Designing a nanobody against a bacterial UspA domain

The site on this bacterial UspA domain-containing protein poses a mixed chemical problem. It is largely helical, with aromatic and aliphatic side chains lying among acidic and basic ones, so a binder has to cover greasy surface while accommodating the charges next door. The binder here is a nanobody (VHH). All structures are models, and every verdict on binding is a prediction drawn from the modeled interface, not a measurement.

Target sequence: MKMVNSIKPTETTFQRILFCTDFSENADFAFNFAVDAATRHPGSQLYLLHVIPETEAQFWKSYIYEVEGIDAKARHDINERIDQTYRSKLPKDLELKVEFRIGKDYQEILRFTRENQIDLIVMGRQGHNALQEAFFGNVTEKVVRKADSVVLVVPLSYRERLSNS

Starting nanobody: QVQLQESGGGLVQPGGSLRLSCAASGRISRIYSMSWFRQAPGKEREFVAVALRALGLKFYADSVQGRFTVSRDDAKNTVYLQMNSLKPEDTAVYYCAISARDDDGDDYLYWGQGTQVTVSA

Predicted structure:
């Protein structure tokens, strides 16, 4: 039997993966799933995005983005915190590209997704709402409704199932 | 409606210590930054310290670095300012400022009414 133009079995195509964080407990738990997705797709690019609200941007600009060489300690502290929180969980050959944006969170997430041709968005179901597992946070709801990519939404309560459910 | 309740100001001798607190209450869905500003008579309001939610980062004005410590208790929506080695130059009205999202998804910067700190020589 002769095979012409043979087609390999379809593998998932998550090659550009975006992890969105508000540095909440739910987001930190969700990061594990972004790492897992990136690990299952060798050669993939993993991005971390945090959107800085306009009302906070002055502090970020003054101490993080705009004051070159004046506050090297602050820049070092930011890098150390990202290393401790996120990069320490990565396998050795997986690079994390850290990105910050200023603006309305779901809008900047959607813009980043289109600009960088993101295949998969990973985020927590809620930021700081621990009252009910079924509630979506405003950011997550709007991203899920409007994103052109696959969206993986990770509930914090799933952690209990993984531990000893 | 959001309310900020500041406390802990007062009169202290040079070299002394005070601890300020500011509790936020009302229709707040998320707090981003919790900060302190101060205004001395005849001067413009100036930044003192901020505790960001992101990465647990804290920043201080050069004039207070090493003497003041900002901290936050997110369970109580409260920010603190521990002021040590106080100087007469620290005399001012201290204002709490909080960057937060209300229940309608809008981000605002909220200001307290201020608490007086007086360091008399």
């Amino acid at each position: 039997m002769k095979m012409v133009n043979s087609i390999k079995p379809t593998e998932t195509t998550f090659q550009r993966i975006l992890f969105c964080t508000d540095f909440s407990e739910n987001a930190d738990f969700a990061f594990n799933f972004a790492v897992d997705a990136a690990t299952r797709h060798p050669g993939s690019q993993l991005y971390l995005l945090h959107v800085i609200p306009e009302t906070e941007a002055q502090f970020w600009k003054s101490y993080i983005y705009e004051v070159e060489g004046i506050d090297a300690k602050a820049r070092h502290d930011i890098n150390e915190r990202i290393d401790q929180t996120y990069r320490s969980k990565l396998p050795k050959d997986l690079e994390l590209k850290v990105e910050f944006r200023i603006g309305k969170d779901y809008q900047e997430i959607l813009r980043f997704t289109r600009e960088n041709q993101i295949d998969l968005i990973v985020m927590g179901r809620q930021g700081h709402n621990a009252l009910q597992e079924a509630f979506f946070g405003n950011v997550t709801e709007k991203v899920v409704r409007k994103a052109d990519s696959v969206v993986l939404v990770v509930p914090l309560s799933y952690r209990e199932r993984l531990s000893n459910s | 409606q959001v309310q900020l309740q500041e406390s802990g100001g007062g009169l202290v001798q040079p070299g002394g210590s005070l601890r300020l607190s500011c509790a936020a209450s009302g229709r707040i869905s998320r707090i981003y930054s919790m900060s302190w500003f101060r205004q001395a008579p005849g001067k413009e309001r100036e930044f003192v310290a901020v505790a960001l939610r992101a990465l647990g980062l804290k920043f201080y004005a050069d004039s207070v670095q090493g003497r003041f410590t900002v901290s936050r208790d997110d369970a109580k929506n409260t920010v603190y300012l521990q002021m040590n080695s106080l100087k007469p130059e620290d005399t001012a009205v201290y204002y709490c400022a909080i960057s937060a999202r209300d229940d309608d998804g809008d981000d605002y910067l909220y200001w307290g009414q201020g608490t007086q700190v007086t360091v008399s020589a």

Numbering runs sequentially along each chain and follows no antibody scheme. Mutations are always in the nanobody. Each candidate is built on and compared with the best design so far, called the reference, which at first is the starting nanobody.

Candidate 1. R30G removes a CDR1 arginine that forms a salt bridge with the target's Asp22. Predicted binding is stronger, and this becomes the reference. Gly30 makes no steady contact with the target, so the contacts do not explain the gain, though the salt bridge appears dispensable.

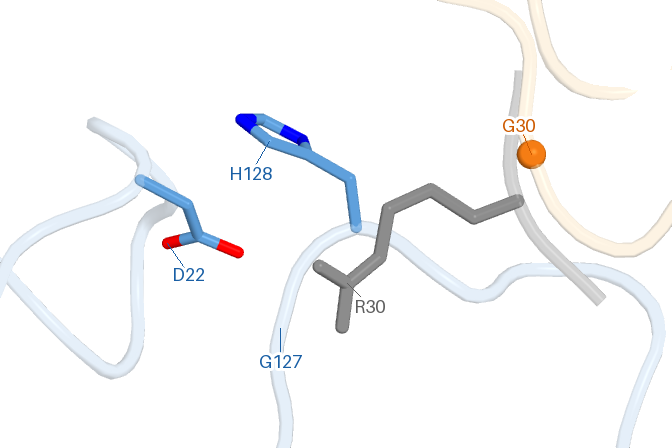
R30G beside target Asp22, Gly127 and His128, with the old side chain in gray, the new one in orange and target residues in blue. Dashes in these pictures mark polar contacts in a single prediction; the text follows the consensus of the predictions, so the two can differ.

Candidate 2. Y32F/L57N changes a CDR1 tyrosine resting on target Pro53 and a CDR2 leucine lying against target Asp77, Ile78 and Arg81. The predicted effect is strongly negative. No reliable binding orientation emerges. A short polar amide may be a poor substitute for leucine against that helix, but the loss of the tyrosine hydroxyl could also matter.

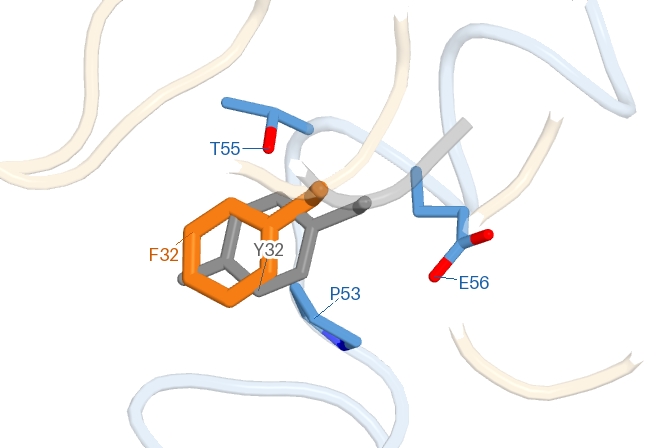
Y32F with target Pro53, Thr55 and Glu56.

Candidate 3. S35G/F59M/R101D alters all three CDRs. The binder's Ser35 grazes target Phe59, its own Phe59 packs against target Trp60, Ile70, Ala74 and Asp77, and its Arg101 pairs with target Asp105. This is a much poorer predicted binder. The model cannot place it with confidence. Putting an aspartate opposite Asp105 and giving up an aromatic ring are both plausible causes, and they cannot be separated here.

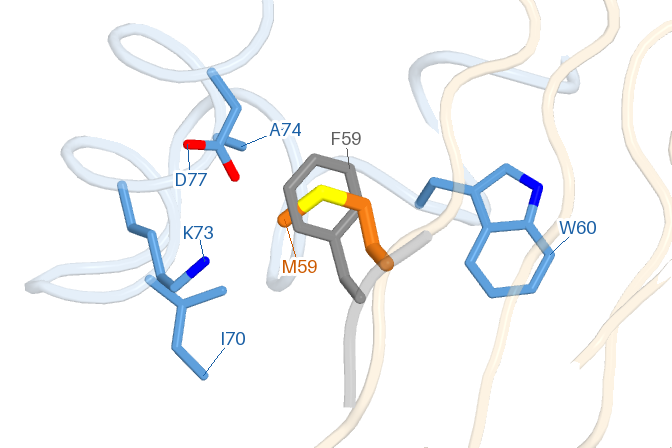
F59M among target Trp60, Ile70, Lys73, Ala74 and Asp77.

Candidate 4. S33N lengthens a CDR1 serine that hydrogen-bonds to target Glu56. It underperforms badly in silico. Again there is no trustworthy pose to inspect, so all I can infer is that the larger amide fits poorly with this reference's neighboring residues.

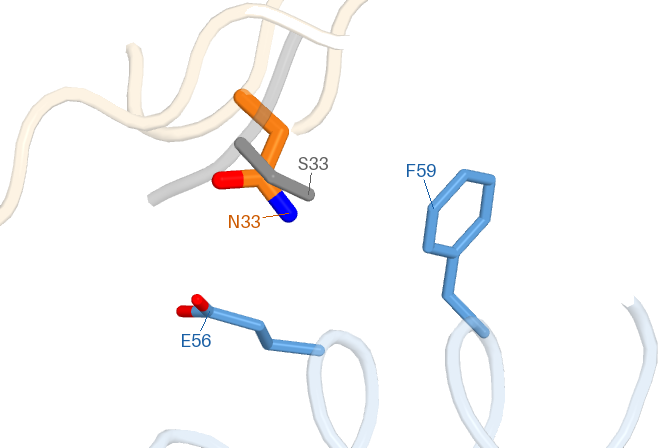
S33N near target Glu56 and Phe59.

Candidate 5. G30R/G56R/D103P touches positions with little hold on the target: Gly30 and CDR3's Asp103 have no steady contact, and CDR2's Gly56 only brushes target Arg81. Predicted binding is essentially unchanged, so the reference stays. Arg30 skims target Asp22, His128 and Asn129, Arg56 makes a backbone hydrogen bond to Arg81, and Pro103 stays clear. Binder Leu52 also picks up target Phe59, but together these contacts seem to add little.

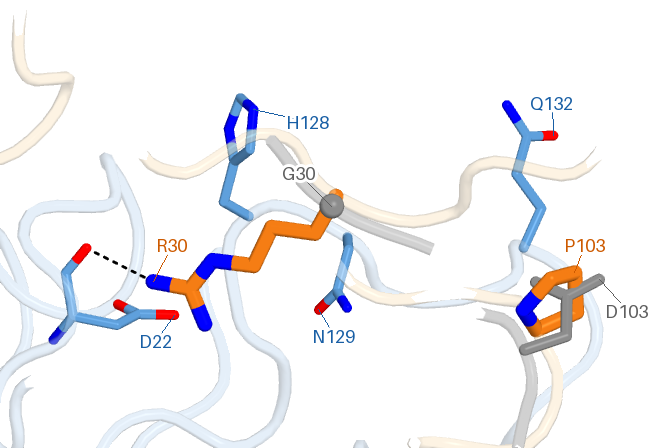
G30R and D103P with target Asp22, His128, Asn129 and Gln132.

Candidate 6. I28W/G56W puts tryptophans in place of CDR1's Ile28, which has no steady contact, and Gly56, at the edge of target Arg81. The pair is predicted to be damaging. Trp28 finds no partner, while Trp56 packs on target His128. Binder Leu109 gains target Tyr63, but Leu57 loses Arg81, which suggests that the added bulk disturbs the seating of CDR2.

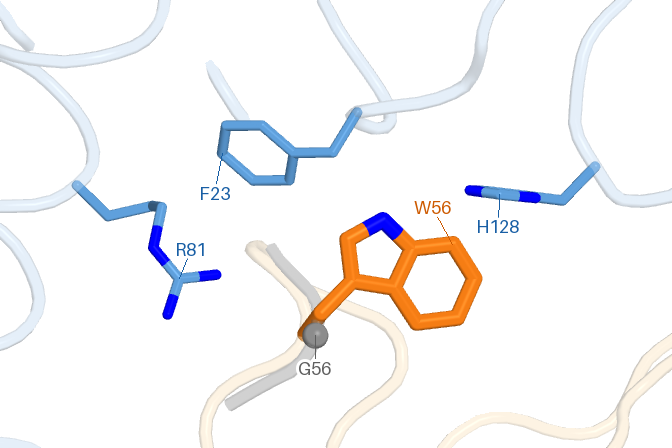
G56W with target Phe23, Arg81 and His128.

Candidate 7. L55F/L109I replaces CDR2's Leu55, which packs on target Phe23 and Arg81 and makes a backbone hydrogen bond to the latter, and CDR3's Leu109, which touches target Phe59. The candidate outperforms the reference in silico and takes its place. Phe55 keeps the leucine's contacts and extends to target Ile82, Thr85 and Tyr86, while Ile109 stays on Phe59. The ring probably fills this largely hydrophobic pocket more completely, although the two mutations are not tested apart.

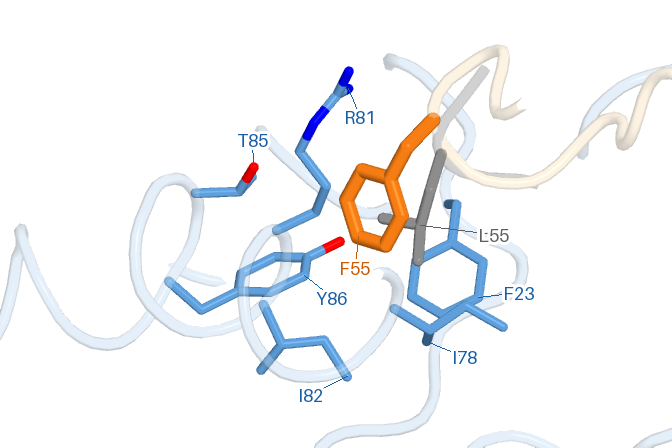
L55F among target Phe23, Ile78, Arg81, Ile82, Thr85 and Tyr86.

Candidate 8. F55Y/L57Q/R101K changes that pocket phenylalanine, the leucine on the target's Asp77, Ile78 and Arg81, and the arginine that pairs with target Asp105 close to Lys104. Predicted binding is far weaker. The pose shifts, leaving Tyr55 on only Phe23 and Ile78, and Gln57 on only Asp77. Lys101 keeps the salt bridge and binder Asp106 gains one with Lys104, but packing on target Phe59, Ile70 and Ala74 is reduced. The added polarity in CDR2 is the likeliest culprit, and the charge pairs apparently cannot make up for the lost packing.

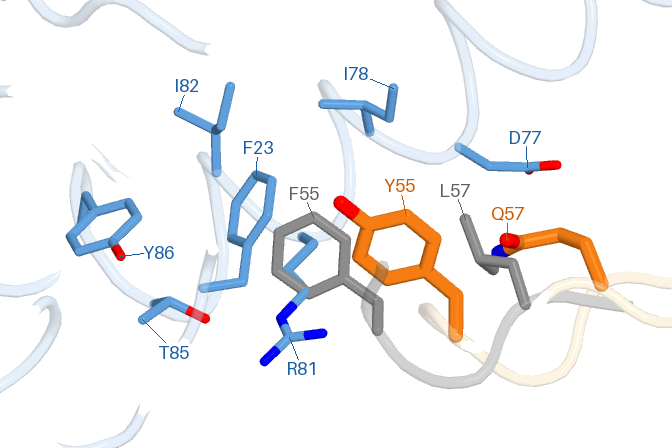
F55Y and L57Q with target Phe23, Asp77, Ile78, Arg81, Ile82, Thr85 and Tyr86.

Candidate 9. G30R, now alone, restores arginine where the glycine lightly touches target Asn129. The predicted effect is neutral, and the reference holds. Arg30 forms salt bridges with target Asp22 and Asp105, and binder Arg53 gains a hydrogen bond to target His128. Such peripheral charge pairs may barely repay the cost of shedding water and ordering a long side chain.

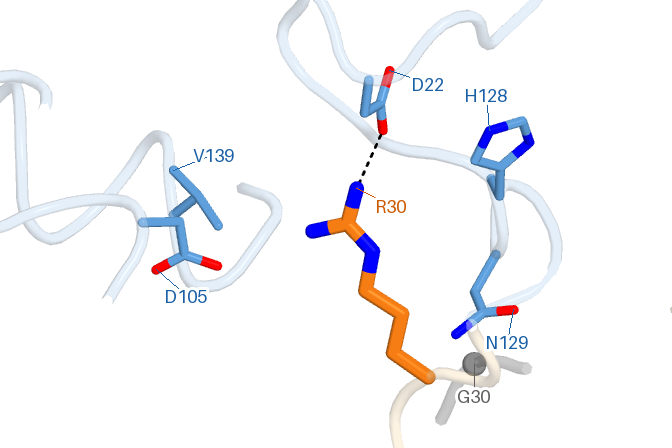
G30R with target Asp22, Asp105, His128, Asn129 and Val139.

Candidate 10. F55W enlarges the ring that sits among target Phe23, Arg81, Ile82, Thr85 and Tyr86. The mutation is predicted to be tolerated, with no gain, and is not kept. Trp55 adds target Ile78 but gives up Thr85 and the backbone hydrogen bond to Arg81. The pocket seems to have room for either ring.

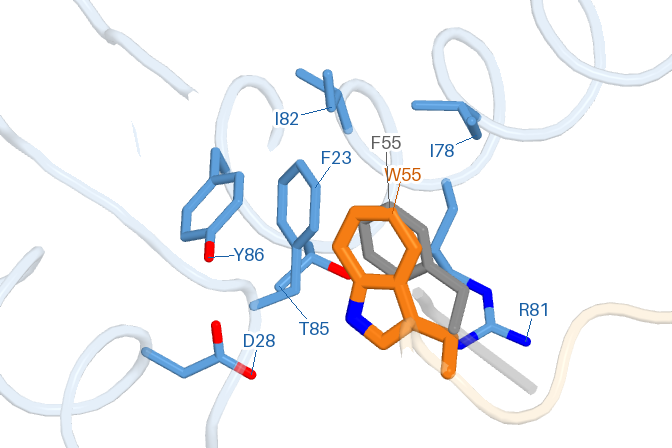
F55W with target Phe23, Asp28, Ile78, Arg81, Ile82, Thr85 and Tyr86.

Candidate 11. A54G removes a CDR2 methyl group that packs on target Phe23. In silico it performs on a par with the reference, which stays. Gly54 hardly reaches Phe23, so the methyl probably contributes little.

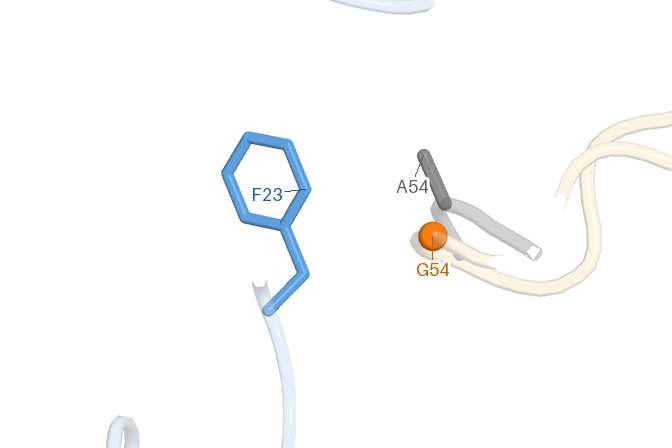
A54G beside target Phe23.

Candidate 12. S29A takes the hydroxyl from a CDR1 serine in glancing contact with target Asn129. Predicted binding stays level, and the serine is retained. Ala29 makes the same marginal contact, as one might expect at the rim of an interface.

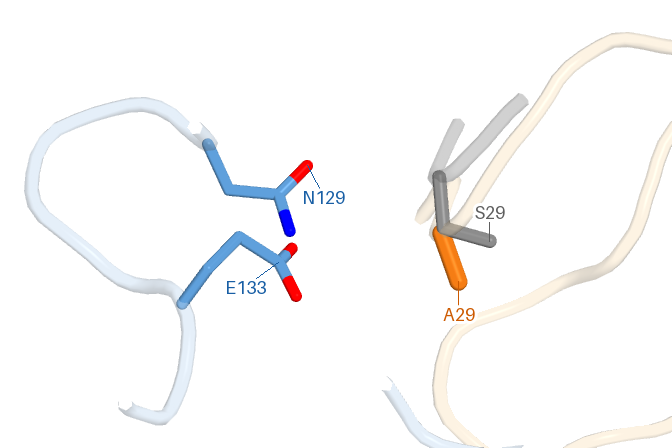
S29A near target Asn129 and Glu133.

Candidate 13. F55H/F59W/A97W changes the binder's Phe55 in the pocket by target Phe23, its Phe59 on target Ile70, Lys73, Ala74 and Asp77, and CDR3's Ala97 on target Phe59. The result is a poorer predicted binder. In a shifted pose, His55 trades its packing for hydrogen bonds to target Asp28 and the Phe23 backbone. Trp59 hydrogen-bonds to Asp77 but loses Ile70, and Trp97 reaches target Trp60 as well as Phe59. Framework Phe47 leaves target Ile64 and Val67 for Trp60 and Tyr63. The new contacts seem not to repay the lost hydrophobic fit, though no single mutation can be blamed.

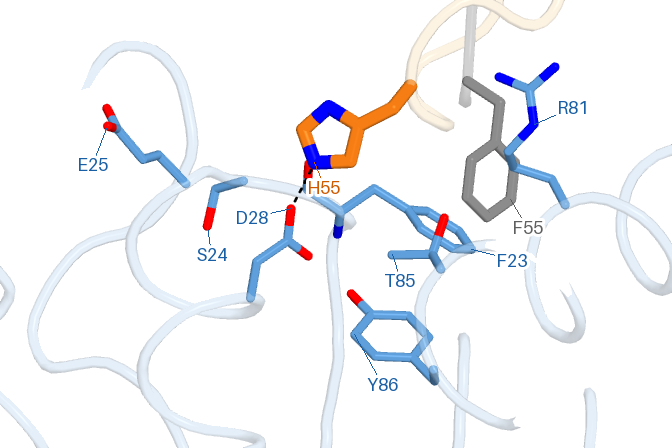
F55H with target Phe23, Ser24, Glu25, Asp28, Arg81, Thr85 and Tyr86.

Candidate 14. D107E adds a methylene to a CDR3 aspartate that packs on target Thr55. The predicted effect is negative. Glu107 hydrogen-bonds to Thr55 and reaches target Pro53, but binder Gly105 loses its backbone hydrogen bond to target Lys104, and Arg101 moves away from that lysine. The longer side chain probably pulls the loop out of position.

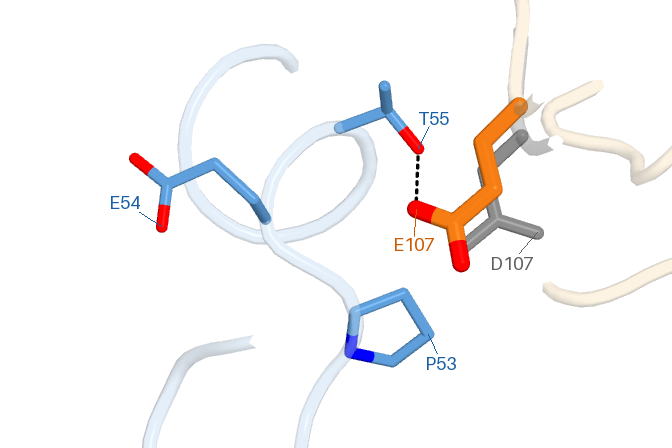
D107E with target Pro53, Glu54 and Thr55.

Candidate 15. G30S/S33N/S99V replaces the glycine near target Asn129 and two serines, in CDR1 and CDR3, that both hydrogen-bond to target Glu56. The combination is predicted to be advantageous and becomes the reference. Ser30 remains marginal, Asn33 keeps the Glu56 bond and packs on target Phe59, and Val99 covers target Thr55, Glu56 and Phe59. Binder Asp107 gains a backbone hydrogen bond to Thr55, while Val50 and Leu52 let go of target Trp60 and Ser35 leaves Phe59. Better nonpolar packing around Phe59 is a reasonable explanation, but no mutation is isolated. Since S33N alone was very damaging in the model of candidate 4, its effect appears to depend on context.

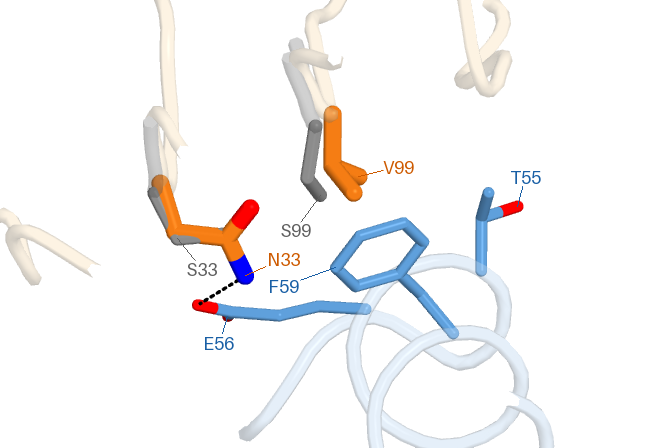
S99V and S33N with target Thr55, Glu56 and Phe59.

Candidate 16. F55I swaps the ring lying on target Phe23, Arg81, Ile82 and Thr85 for a branched aliphatic side chain. Predicted binding is much weaker. Ile55 touches Phe23, Ile78 and Arg81 but loses Ile82, Thr85 and the backbone hydrogen bond, and neighboring Leu57 loses Arg81. Hydrophobicity alone seems insufficient, and a short, beta-branched residue probably cannot reach as deep as a ring.

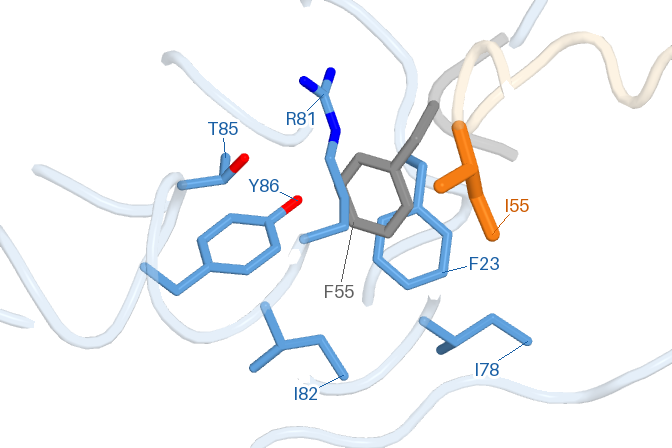
F55I with target Phe23, Ile78, Arg81, Ile82, Thr85 and Tyr86.

The best design is candidate 15, which carries R30S/S33N/L55F/S99V/L109I relative to the start. It is a far better predicted binder than the starting nanobody, and its interface is modeled with confidence.

Final nanobody: QVQLQESGGGLVQPGGSLRLSCAASGRISSIYNMSWFRQAPGKEREFVAVALRAFGLKFYADSVQGRFTVSRDDAKNTVYLQMNSLKPEDTAVYYCAIVARDDDGDDYIYWGQGTQVTVSA

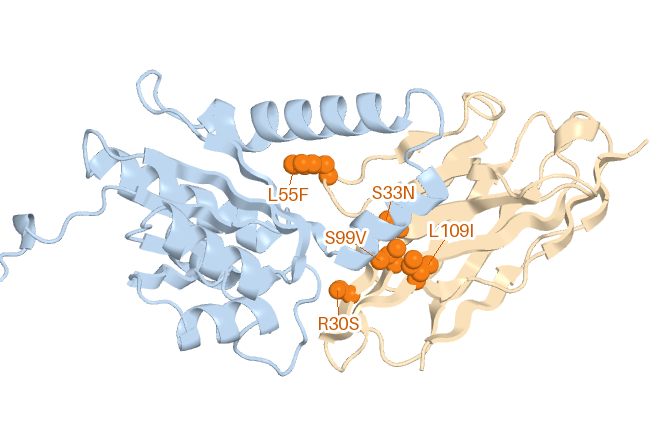
The whole final complex, with the target in pale blue, the binder in pale orange and side chains that differ from the start as orange spheres.

The predictions favor a binder that covers two hydrophobic regions. The pocket around target Phe23, Arg81 and Ile82 prefers phenylalanine or tryptophan at binder position 55, with Leu57 and Phe59 continuing along the adjacent helical surface. The target's own Phe59 is enclosed by binder Phe37, Ala97, Val99, Ile109 and Trp111, while framework Phe47 covers target Ile64, Val67 and Ile70. Polar contacts border this packing: binder Asn33 with target Glu56, Arg53 with His128, Arg101 with Asp105, and the CDR3 backbone with Thr55 and Lys104. Binder positions 29, 30 and 54 look comparatively forgiving.

The models argue against isoleucine at binder position 55, glutamate at 107, and introducing Asn33 without its accompanying changes. Less certainly, because they appear only in combinations, they disfavor polar side chains at 55 and 57, an acid at 101 and tryptophans at 28 and 56. Extra salt bridges or hydrogen bonds bring no predicted benefit here when they come at the expense of hydrophobic fit.